Side-chain recognition between an antibody Fv and a peptidylprolyl isomerase

The target is a mammalian peptidylprolyl isomerase: MRESKRSNQSEEKNQERVELRNPRKSSSNQGQRGRTFPKKGQTCVVHYTGMLQNGKKFDSSRDRNKPFKFRIGKQEVIKGFEEGAAQMSLGQRAKLTCTPDVAYGATGHPGVIPPNATLIFDVELLNLE

The starting Fv, numbered sequentially along each chain, is: VH: QVQLQESGPGLVKPSETLSLTCTVSGFSMSEHGLHWVRQAPGKGLEWLGVIIFPALTFYNTPFTSRLTISVDTSKNQFSLKLSSVTAADTAVYYCARLSSSYLDHWGQGTLVTVSS VL: EIVLTQSPDFQSVTPKEKVTITCRASQSVGSKLHWYQQKPDQSPKLLIKHASESVSGIPSRFSGSGSGTDFTLTINSLEAEDAATYYCQQGLGKELTFGQGTKLEIK

This is the structural model for those sequences.
């Protein structure tokens, strides 16, 4: 089962919309300590599972058996995902909760993301490149 | 003014990868599903897939193993790659923008012919 | 998979007549059924959204009706420029499907 501190306009104003929760241990002895964080422009390599608040999965890199890569700080992912990933250390697995204002907002995406949806991402930071 | 325009090679050899780019302007790619639709000569419209910014994709079932849709926000572009093409992939390819549940803006289309 | 079946496939029509095209969905799509016009050598153009809603810039002679599984596009007083192929499209879920098309020709 299973999410920062930024808003889509002001990060500190939207901290409650993106949060790390009870970090799930993906491997108790393989997590990097909180000393190695993504820096702007680095490529984050992650596995993630995206879910609606009711637990319904809408996307997963694990289902594709292929880690997802994105450059942090380059607006290549939704704002809540980027803010949450920036708070993760190498090797960490965390649950990112993204409120609509840092996700897909009032519009959502038909048939996939409802209007005003809070999204939950189970994210594991596998590598930094 | 909302615009979408396809570009890419008009001729592709069998077994190779068909690669097209759609350049967009007048709207934010993060606010709309970005679709590819094709039309074989004399045939109807066939939905290929969608990318929801930044990386969430859904593909029409027959294309799942061959189709990749991606986005490059720095260039205001999204792209289609279709691997292992045959003559059956000859078509006019359209990019289009989704609003609500309908495609409100379309590119003008580009013909891609798969031929030896 | 939601299949859309249009009727007729082809119709030869006389200007100023009323033309009706139907679209039947294999399961309910609510009001998430949309109509497009495609003239020769052009991209499709949205005509009617959400079964019956008008689209800016589309002549008022075009109207739509229906909900659920049975939908109709009506052209009141056909004009010569309306010779085209018409498609319905459902947008209920993440995957879109189109009807097979209805080609209108002018007599």
């Amino acid at each position: 089962m299973r999410e920062s501190k930024r808003s889509n306009q002001s990060e500190e104003k939207n901290q409650e919309r993106v949060e790390l929760r009870n970090p799930r241990k993906s491997s108790s002895n393989q997590g990097q300590r909180g000393r190695t964080f993504p820096k702007k422009g680095q490529t984050c390599v992650v596995h993630y599972t995206g879910m609606l608040q009711n637990g319904k999965k809408f996307d997963s890199s694990r289902d594709r058996n292929k880690p997802f890569k994105f450059r942090i700080g380059k607006q290549e992912v939704i704002k809540g995902f980027e803010e949450g990933a920036a708070q993760m250390s190498l090797g960490q697995r965390a649950k990112l909760t993204c409120t609509p204002d840092v996700a897909y907002g009032a519009t959502g995406h038909p048939g996939v993301i409802p209007p005003n949806a809070t999204l939950i991402f189970d994210v594991e930071l596998l590598n930094l490149e | 003014q909302v615009q979408l325009q396809e570009s890419g090679p008009g001729l592709v050899k069998p077994s190779e990868t068909l690669s097209l780019t759609c350049t967009v302007s007048g709207f934010s790619m993060s606010e709309h599903g970005l679709h590819w639709v094709r039309q074989a000569p004399g045939k109807g419209l066939e939905w290929l897939g969608v990318i929801i910014f930044p990386a969430l994709t859904f593909y029409n079932t027959p294309f799942t193993s061959r189709l990749t849709i991606s986005v490059d926000t720095s260039k205001n572009q999204f792209s289609l790659k279709l691997s292992s093409v045959t003559a059956a992939d000859t078509a006019v390819y359209y990019c289009a923008r989704l609003s609500s549940s309908y495609l409100d803006h379309w590119g003008q289309g580009t013909l891609v012919t798969v031929s030896s | 998979e939601i299949v859309l079946t249009q009727s007729p496939d082809f119709q030869s029509v006389t200007p100023k007549e009323k033309v009706t095209i139907t679209c039947r969905a294999s399961q309910s799509v609510g009001s998430k059924l949309h109509w497009y016009q495609q003239k020769p050598d052009q991209s499709p153009k949205l005509l009617i959204k959400h079964a019956s809603e008008s689209v800016s810039g589309i002549p008022s002679r075009f109207s739509g009706s229906g909900s659920g599984t049975d939908f109709t596009l009506t052209i009141n007083s056909l004009e010569a420029e309306d010779a085209a192929t018409y498609y319905c499209q459902q947008g209920l879920g993440k995957e879109l499907t189109f009807g097979q098309g209805t080609k209108l020709e002018i007599k």

All structures and binding outcomes here are computed, and none has been measured.

The first candidate combines VH I52->W with VL L92->T. The isoleucine rests against target Y104, H109 and V112, while the leucine grazes target G111. Following these replacements, the target is predicted to be bound worse than by the starting Fv, which remains the working design. No reliable pose emerges, though an indole may be too bulky for the isoleucine's place.

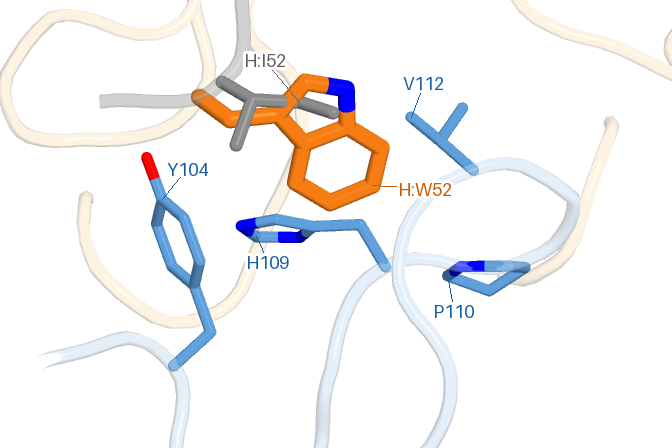
VH I52->W beside target Y104, H109, P110 and V112, with the old side chain gray, the new one orange and target residues blue. In every panel, a dashed line is a polar contact in that particular model; the text counts only contacts that most of the models share.

Next come VH G33->N and VL K94->Q. The glycine brushes target H109, and the lysine lies against target V112. Predicted binding is impaired. The complex cannot be placed with confidence, so crowding near the histidine and poorer packing on the valine are only possibilities.

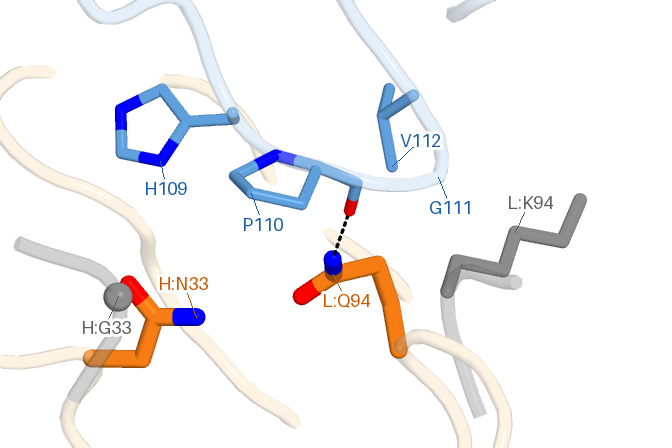
VL K94->Q and VH G33->N with target H109, P110, G111 and V112.

VH H32->Q and VH P54->W replace a histidine that skims target H109 and a proline that meets target E76 and V77. Relative to the working design, the modelled interaction is neither stronger nor weaker, and neither replacement is kept. The tryptophan reaches target Y48, F68 and V77, but the glutamine makes no lasting contact and VH I52 leaves target Y104. Gains and losses may cancel.

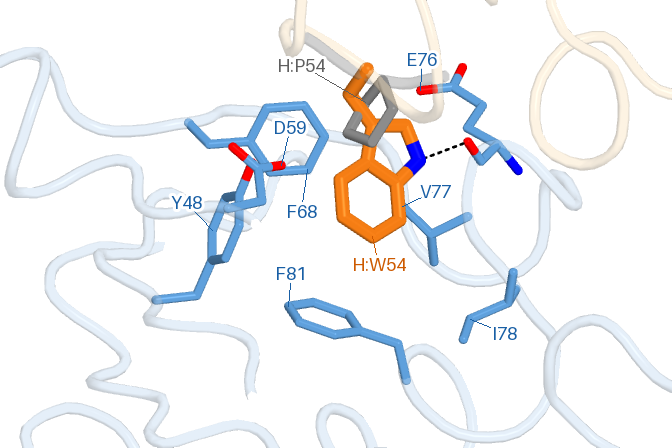
VH P54->W near target Y48, F68 and V77, with the old binder laid onto the new pose.

VH H32->F and VH S101->D alter residues in light contact with target H109 and P110, respectively. This candidate is a comparable predicted hit to the working design and is set aside. Both new side chains keep the same marginal contacts, probably too slight for their chemistry to matter, while VH P54 comes away from target E76.

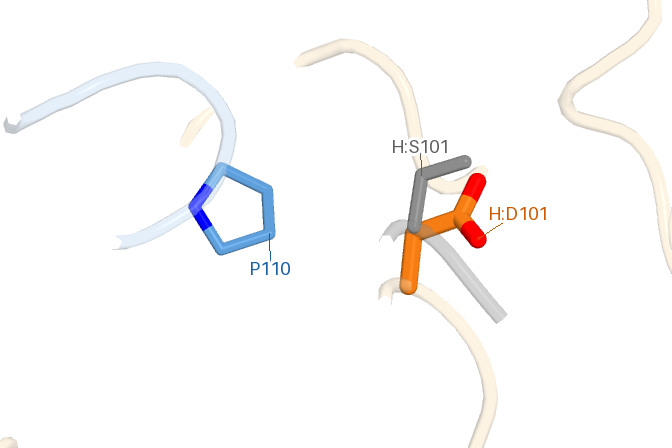
VH S101->D beside target P110.

In VH E31->Q with VL L92->Y, the glutamate has no steady partner and the leucine grazes target G111. The target is expected to be bound better, and this becomes the working design. The glutamine brushes target I78, K79, A103 and Y104, and the tyrosine brushes target P110 and G111. The pose shifts: VH S30 gains target V77 and VH F53 gains target F68 and I78, while VH I52 and P54 give up some contacts. This hydrophobic reseating may explain the gain, which cannot be assigned to either replacement alone.

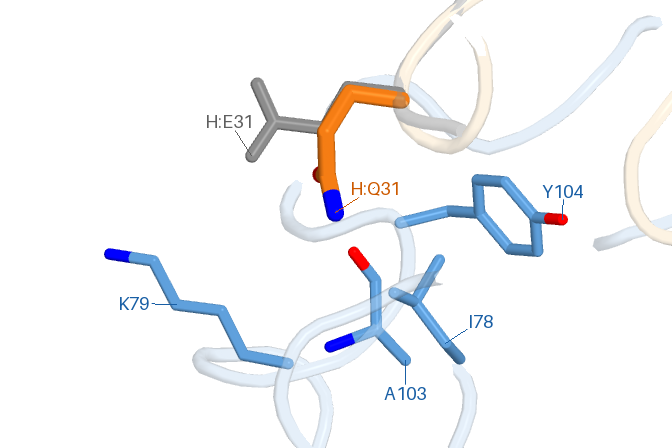
VH E31->Q near target I78, K79, A103 and Y104, with the old binder laid onto the new pose.

VH P54->I is then paired with VH L56->K. The proline now sits against target Y48 and F68; the leucine covers target F58 and D59, and its backbone hydrogen-bonds to the latter. Computed binding is preserved, and the working design stands. Isoleucine retains only target F68 and lysine only target D59, while VH F53 leaves target F68 and VH S74 leaves target R71. The contacts do not explain why these losses cost so little.

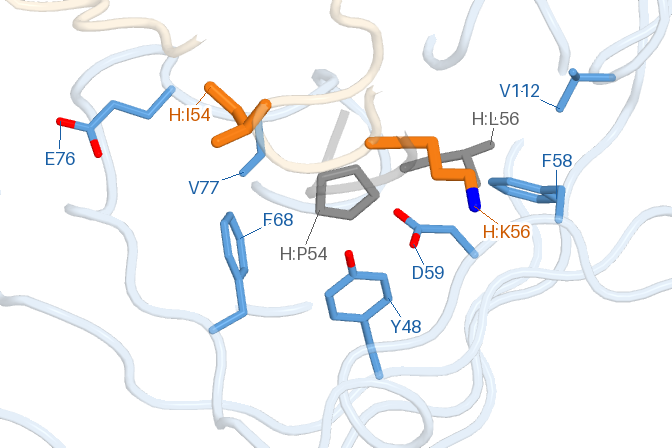
VH P54->I and VH L56->K with target Y48, F58, D59 and F68.

VH F53->K and VH F58->R exchange two rings for positive charges. The first ring nestles among target F68, V77, I78, F81, Y104 and F121, with a backbone hydrogen bond to Y104; the second leans on target V112. The predicted interaction is far weaker than the working design's, and the pair is dropped. No dependable pose results, but burying a charge in that hydrophobic pocket is probably costly.

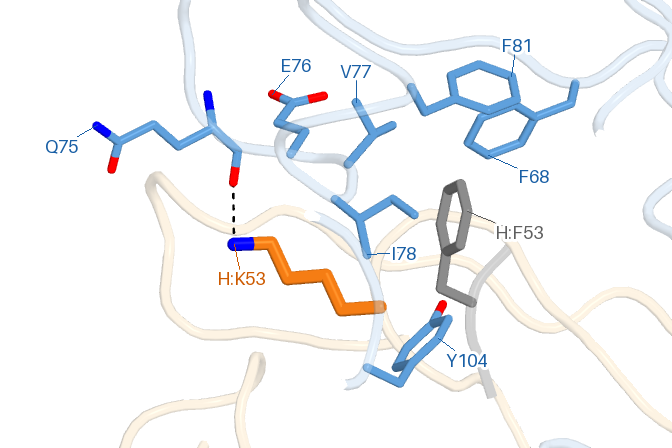
VH F53->K among target F68, V77, I78, F81 and Y104.

VL G91->Y and VL Y92->S change residues that skim target P110, the tyrosine also reaching target G111. The result is a comparable hit in the prediction and is not adopted. The new tyrosine settles against target P110, the serine has no stable contact, and VH S74 loses target R71. One ring may simply compensate for the other.

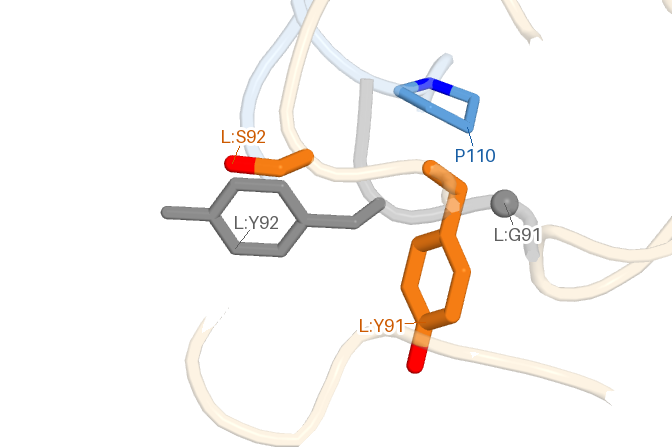
VL G91->Y and VL Y92->S beside target P110.

VH F53->W and VL K94->Y replace the pocket phenylalanine and the lysine lying on target V112. The target is predicted to be bound worse, so both original residues stay. The pose is uncertain; tryptophan may overfill the pocket, although the lysine's loss could also be responsible.

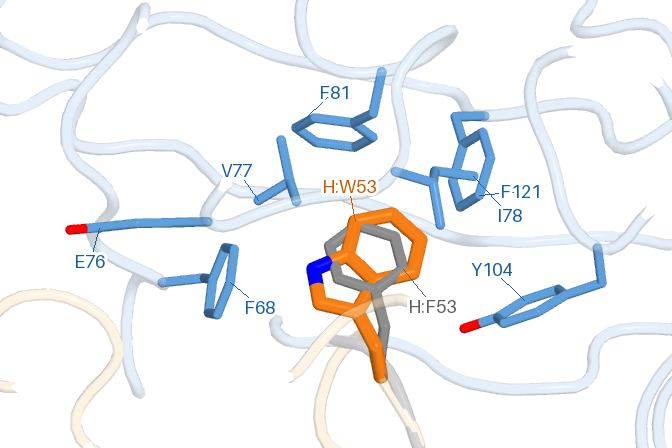
VH F53->W among target F68, I78, F81, Y104 and F121.

VH F53->G removes the same pocket ring, while VL G91->L adds a side chain where glycine just reaches target P110. Modelled binding is impaired, and the candidate is discarded. Without a trustworthy pose, an emptied pocket is a plausible but unconfirmed cause.

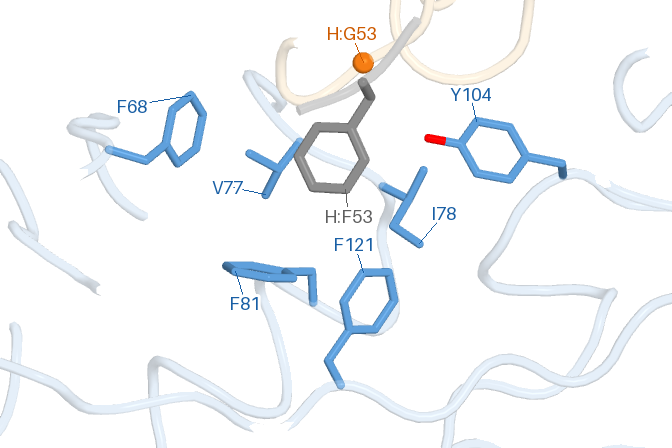
VH F53->G among target F68, V77, I78, F81, Y104 and F121.

VH G33->P accompanies VH S100->D. The glycine lightly touches target H109, and the serine target T107 and P110. Relative to the working design, the computed interaction is weaker, and neither is retained. Proline presses on target T107, aspartate stays peripheral, and contacts form elsewhere with target Y104 and H109. However, VH L56 and S74 lose backbone hydrogen bonds to target D59 and R71, which may outweigh those additions.

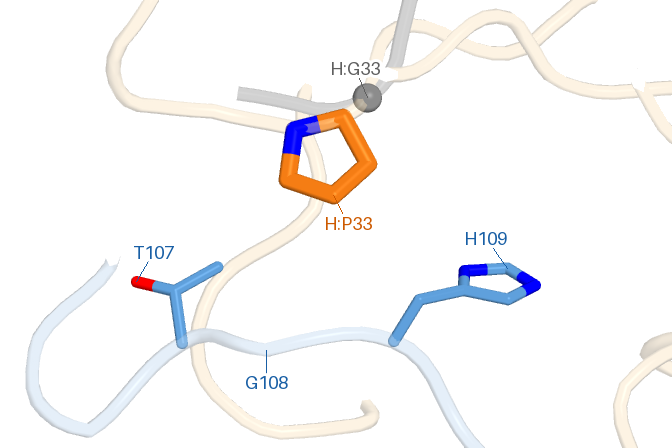
VH G33->P beside target T107, G108 and H109.

VH P54->M and VL G93->S replace the proline against target Y48 and F68 and a glycine grazing target P110. This candidate is a stronger predicted hit and becomes the working design. Methionine lies along target E76, while serine still only grazes target P110. VH F53 leaves target F68, and the backbone bonds to target D59 and R71 disappear here too, so neither bond seems essential. The contacts offer no clear reason for the gain.

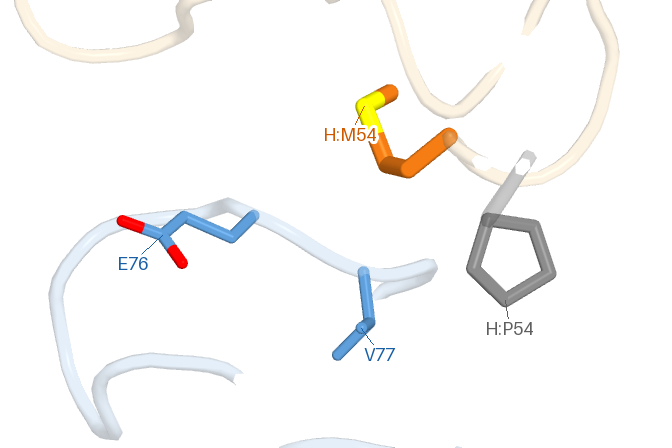
VH P54->M near target E76 and V77, with the old binder laid onto the new pose.

VH S30->T comes with VH F53->M. The serine meets target V77 and I78; the phenylalanine is now enclosed by target Y48, V77, I78, F81, Y104 and F121. Following these replacements, the target is expected to be bound better, and both are carried forward. Threonine keeps the serine's partners, and methionine fits against target F58, Y104 and I113. VH Q31 and G33 gain backbone hydrogen bonds to target T107 and Y104, respectively. A flexible nonpolar side chain may fill the pocket while letting the neighboring loop settle, though the threonine could contribute too.

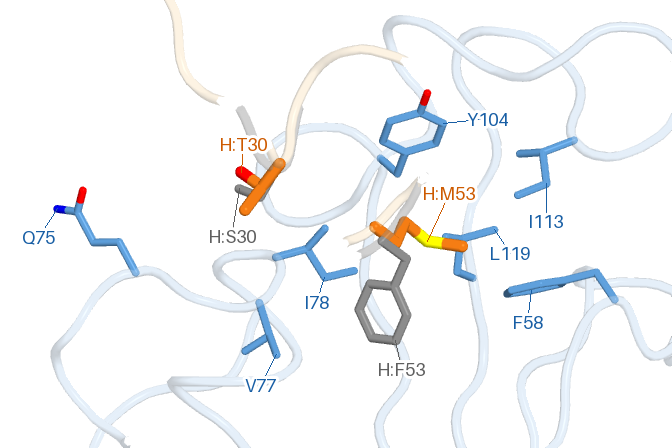
VH F53->M and VH S30->T with target F58, V77, I78, Y104 and I113.

VH H32->F is now combined with VH A55->N. The histidine skims target Y104 and T107, and the alanine rests on target F68. Predicted binding is improved, and the working design takes both. The phenylalanine's backbone hydrogen-bonds to target Y104, while asparagine keeps target F68 and hydrogen-bonds to target Y48. These polar links probably suit the pocket's tyrosines. The earlier neutral result with VH H32->F hints at a role for the asparagine, but the background differs.

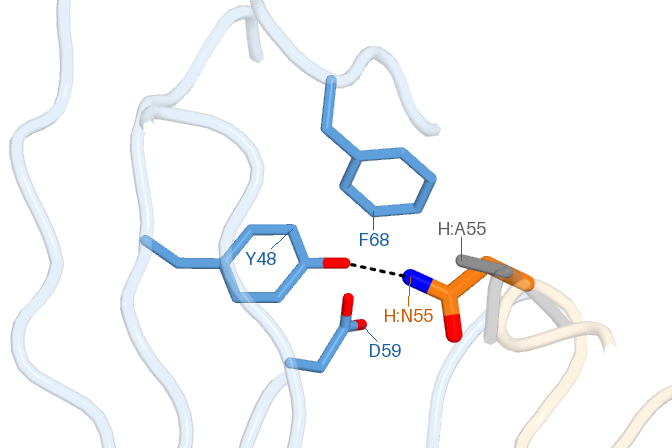
VH A55->N beside target Y48, D59 and F68.

VH S99->T and VL S31->N alter two serines with no persistent target contact. The modelled interaction is neither stronger nor weaker, and the serines stay. Neither new residue engages the target, which likely explains the indifference.

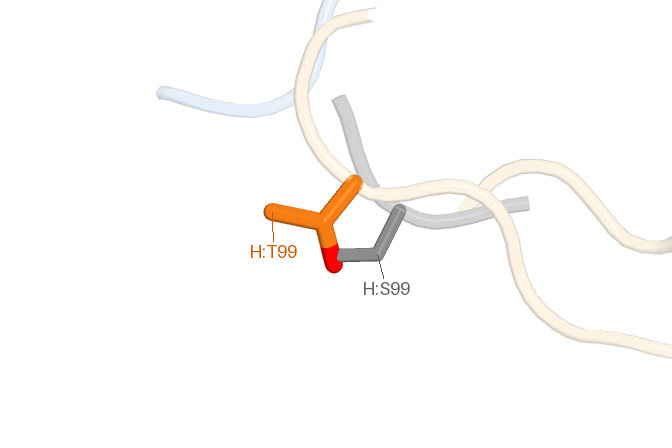
VH S99->T, with no target residue near enough to draw.

VH G33->P is tried alongside VL S54->L. The glycine's backbone now hydrogen-bonds to target Y104, whereas the serine has no regular partner. The candidate is a weaker predicted hit than the working design. Proline meets target T107 and H109, and leucine stays out of contact. Although VH M53 gains a backbone bond to target Y104, VH positions 32 and 33 lose theirs, and VH F58 and L98 release target H109 and P110. Proline, rigid and lacking an amide hydrogen, probably disturbs the loop's fit.

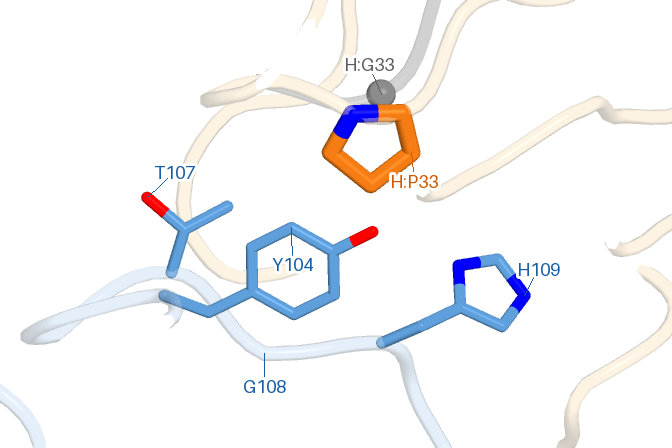
VH G33->P with target Y104, T107, G108 and H109.

The best design therefore carries VH S30->T, E31->Q, H32->F, F53->M, P54->M and A55->N, with VL L92->Y and G93->S. It is predicted to bind far better than the starting Fv, through a confidently modelled interface.

Its sequence is: VH: QVQLQESGPGLVKPSETLSLTCTVSGFSMTQFGLHWVRQAPGKGLEWLGVIIMMNLTFYNTPFTSRLTISVDTSKNQFSLKLSSVTAADTAVYYCARLSSSYLDHWGQGTLVTVSS VL: EIVLTQSPDFQSVTPKEKVTITCRASQSVGSKLHWYQQKPDQSPKLLIKHASESVSGIPSRFSGSGSGTDFTLTINSLEAEDAATYYCQQGYSKELTFGQGTKLEIK

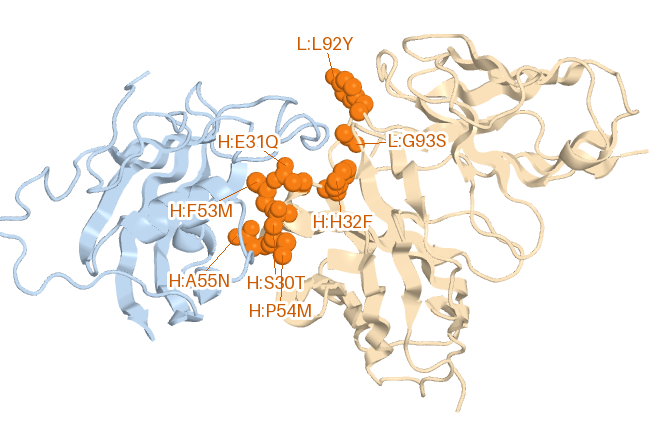
The whole final complex, with the target pale blue, the binder pale orange and side chains that differ from the start as orange spheres.

The predictions favor a medium-sized nonpolar side chain at VH 53, with methionine lying against target F58, I78, Y104 and I113. Beside it, they favor VH M54 along target E76, although that position tolerates several nonpolar residues, and a small hydrogen-bonding residue, VH N55, at target Y48 and F68. In the neighboring loop, VH T30 covers target V77 and I78, neutral VH Q31 bonds to target A103 and T107, and the backbones of VH F32 and G33 engage target Y104. The target loop from H109 to V112 is held by nonpolar VH V50, I52, F58 and L98 together with VL K94, while framework VH T73 meets target Q75 and E76.

The predictions disfavor charge, extra bulk or glycine at VH 53, tryptophan at VH 52, arginine at VH 58, asparagine or proline at VH 33, and glutamine or tyrosine at VL 94. Each warning rests on paired replacements, so those that recur, at VH 33, VH 53 and VL 94, deserve the most weight.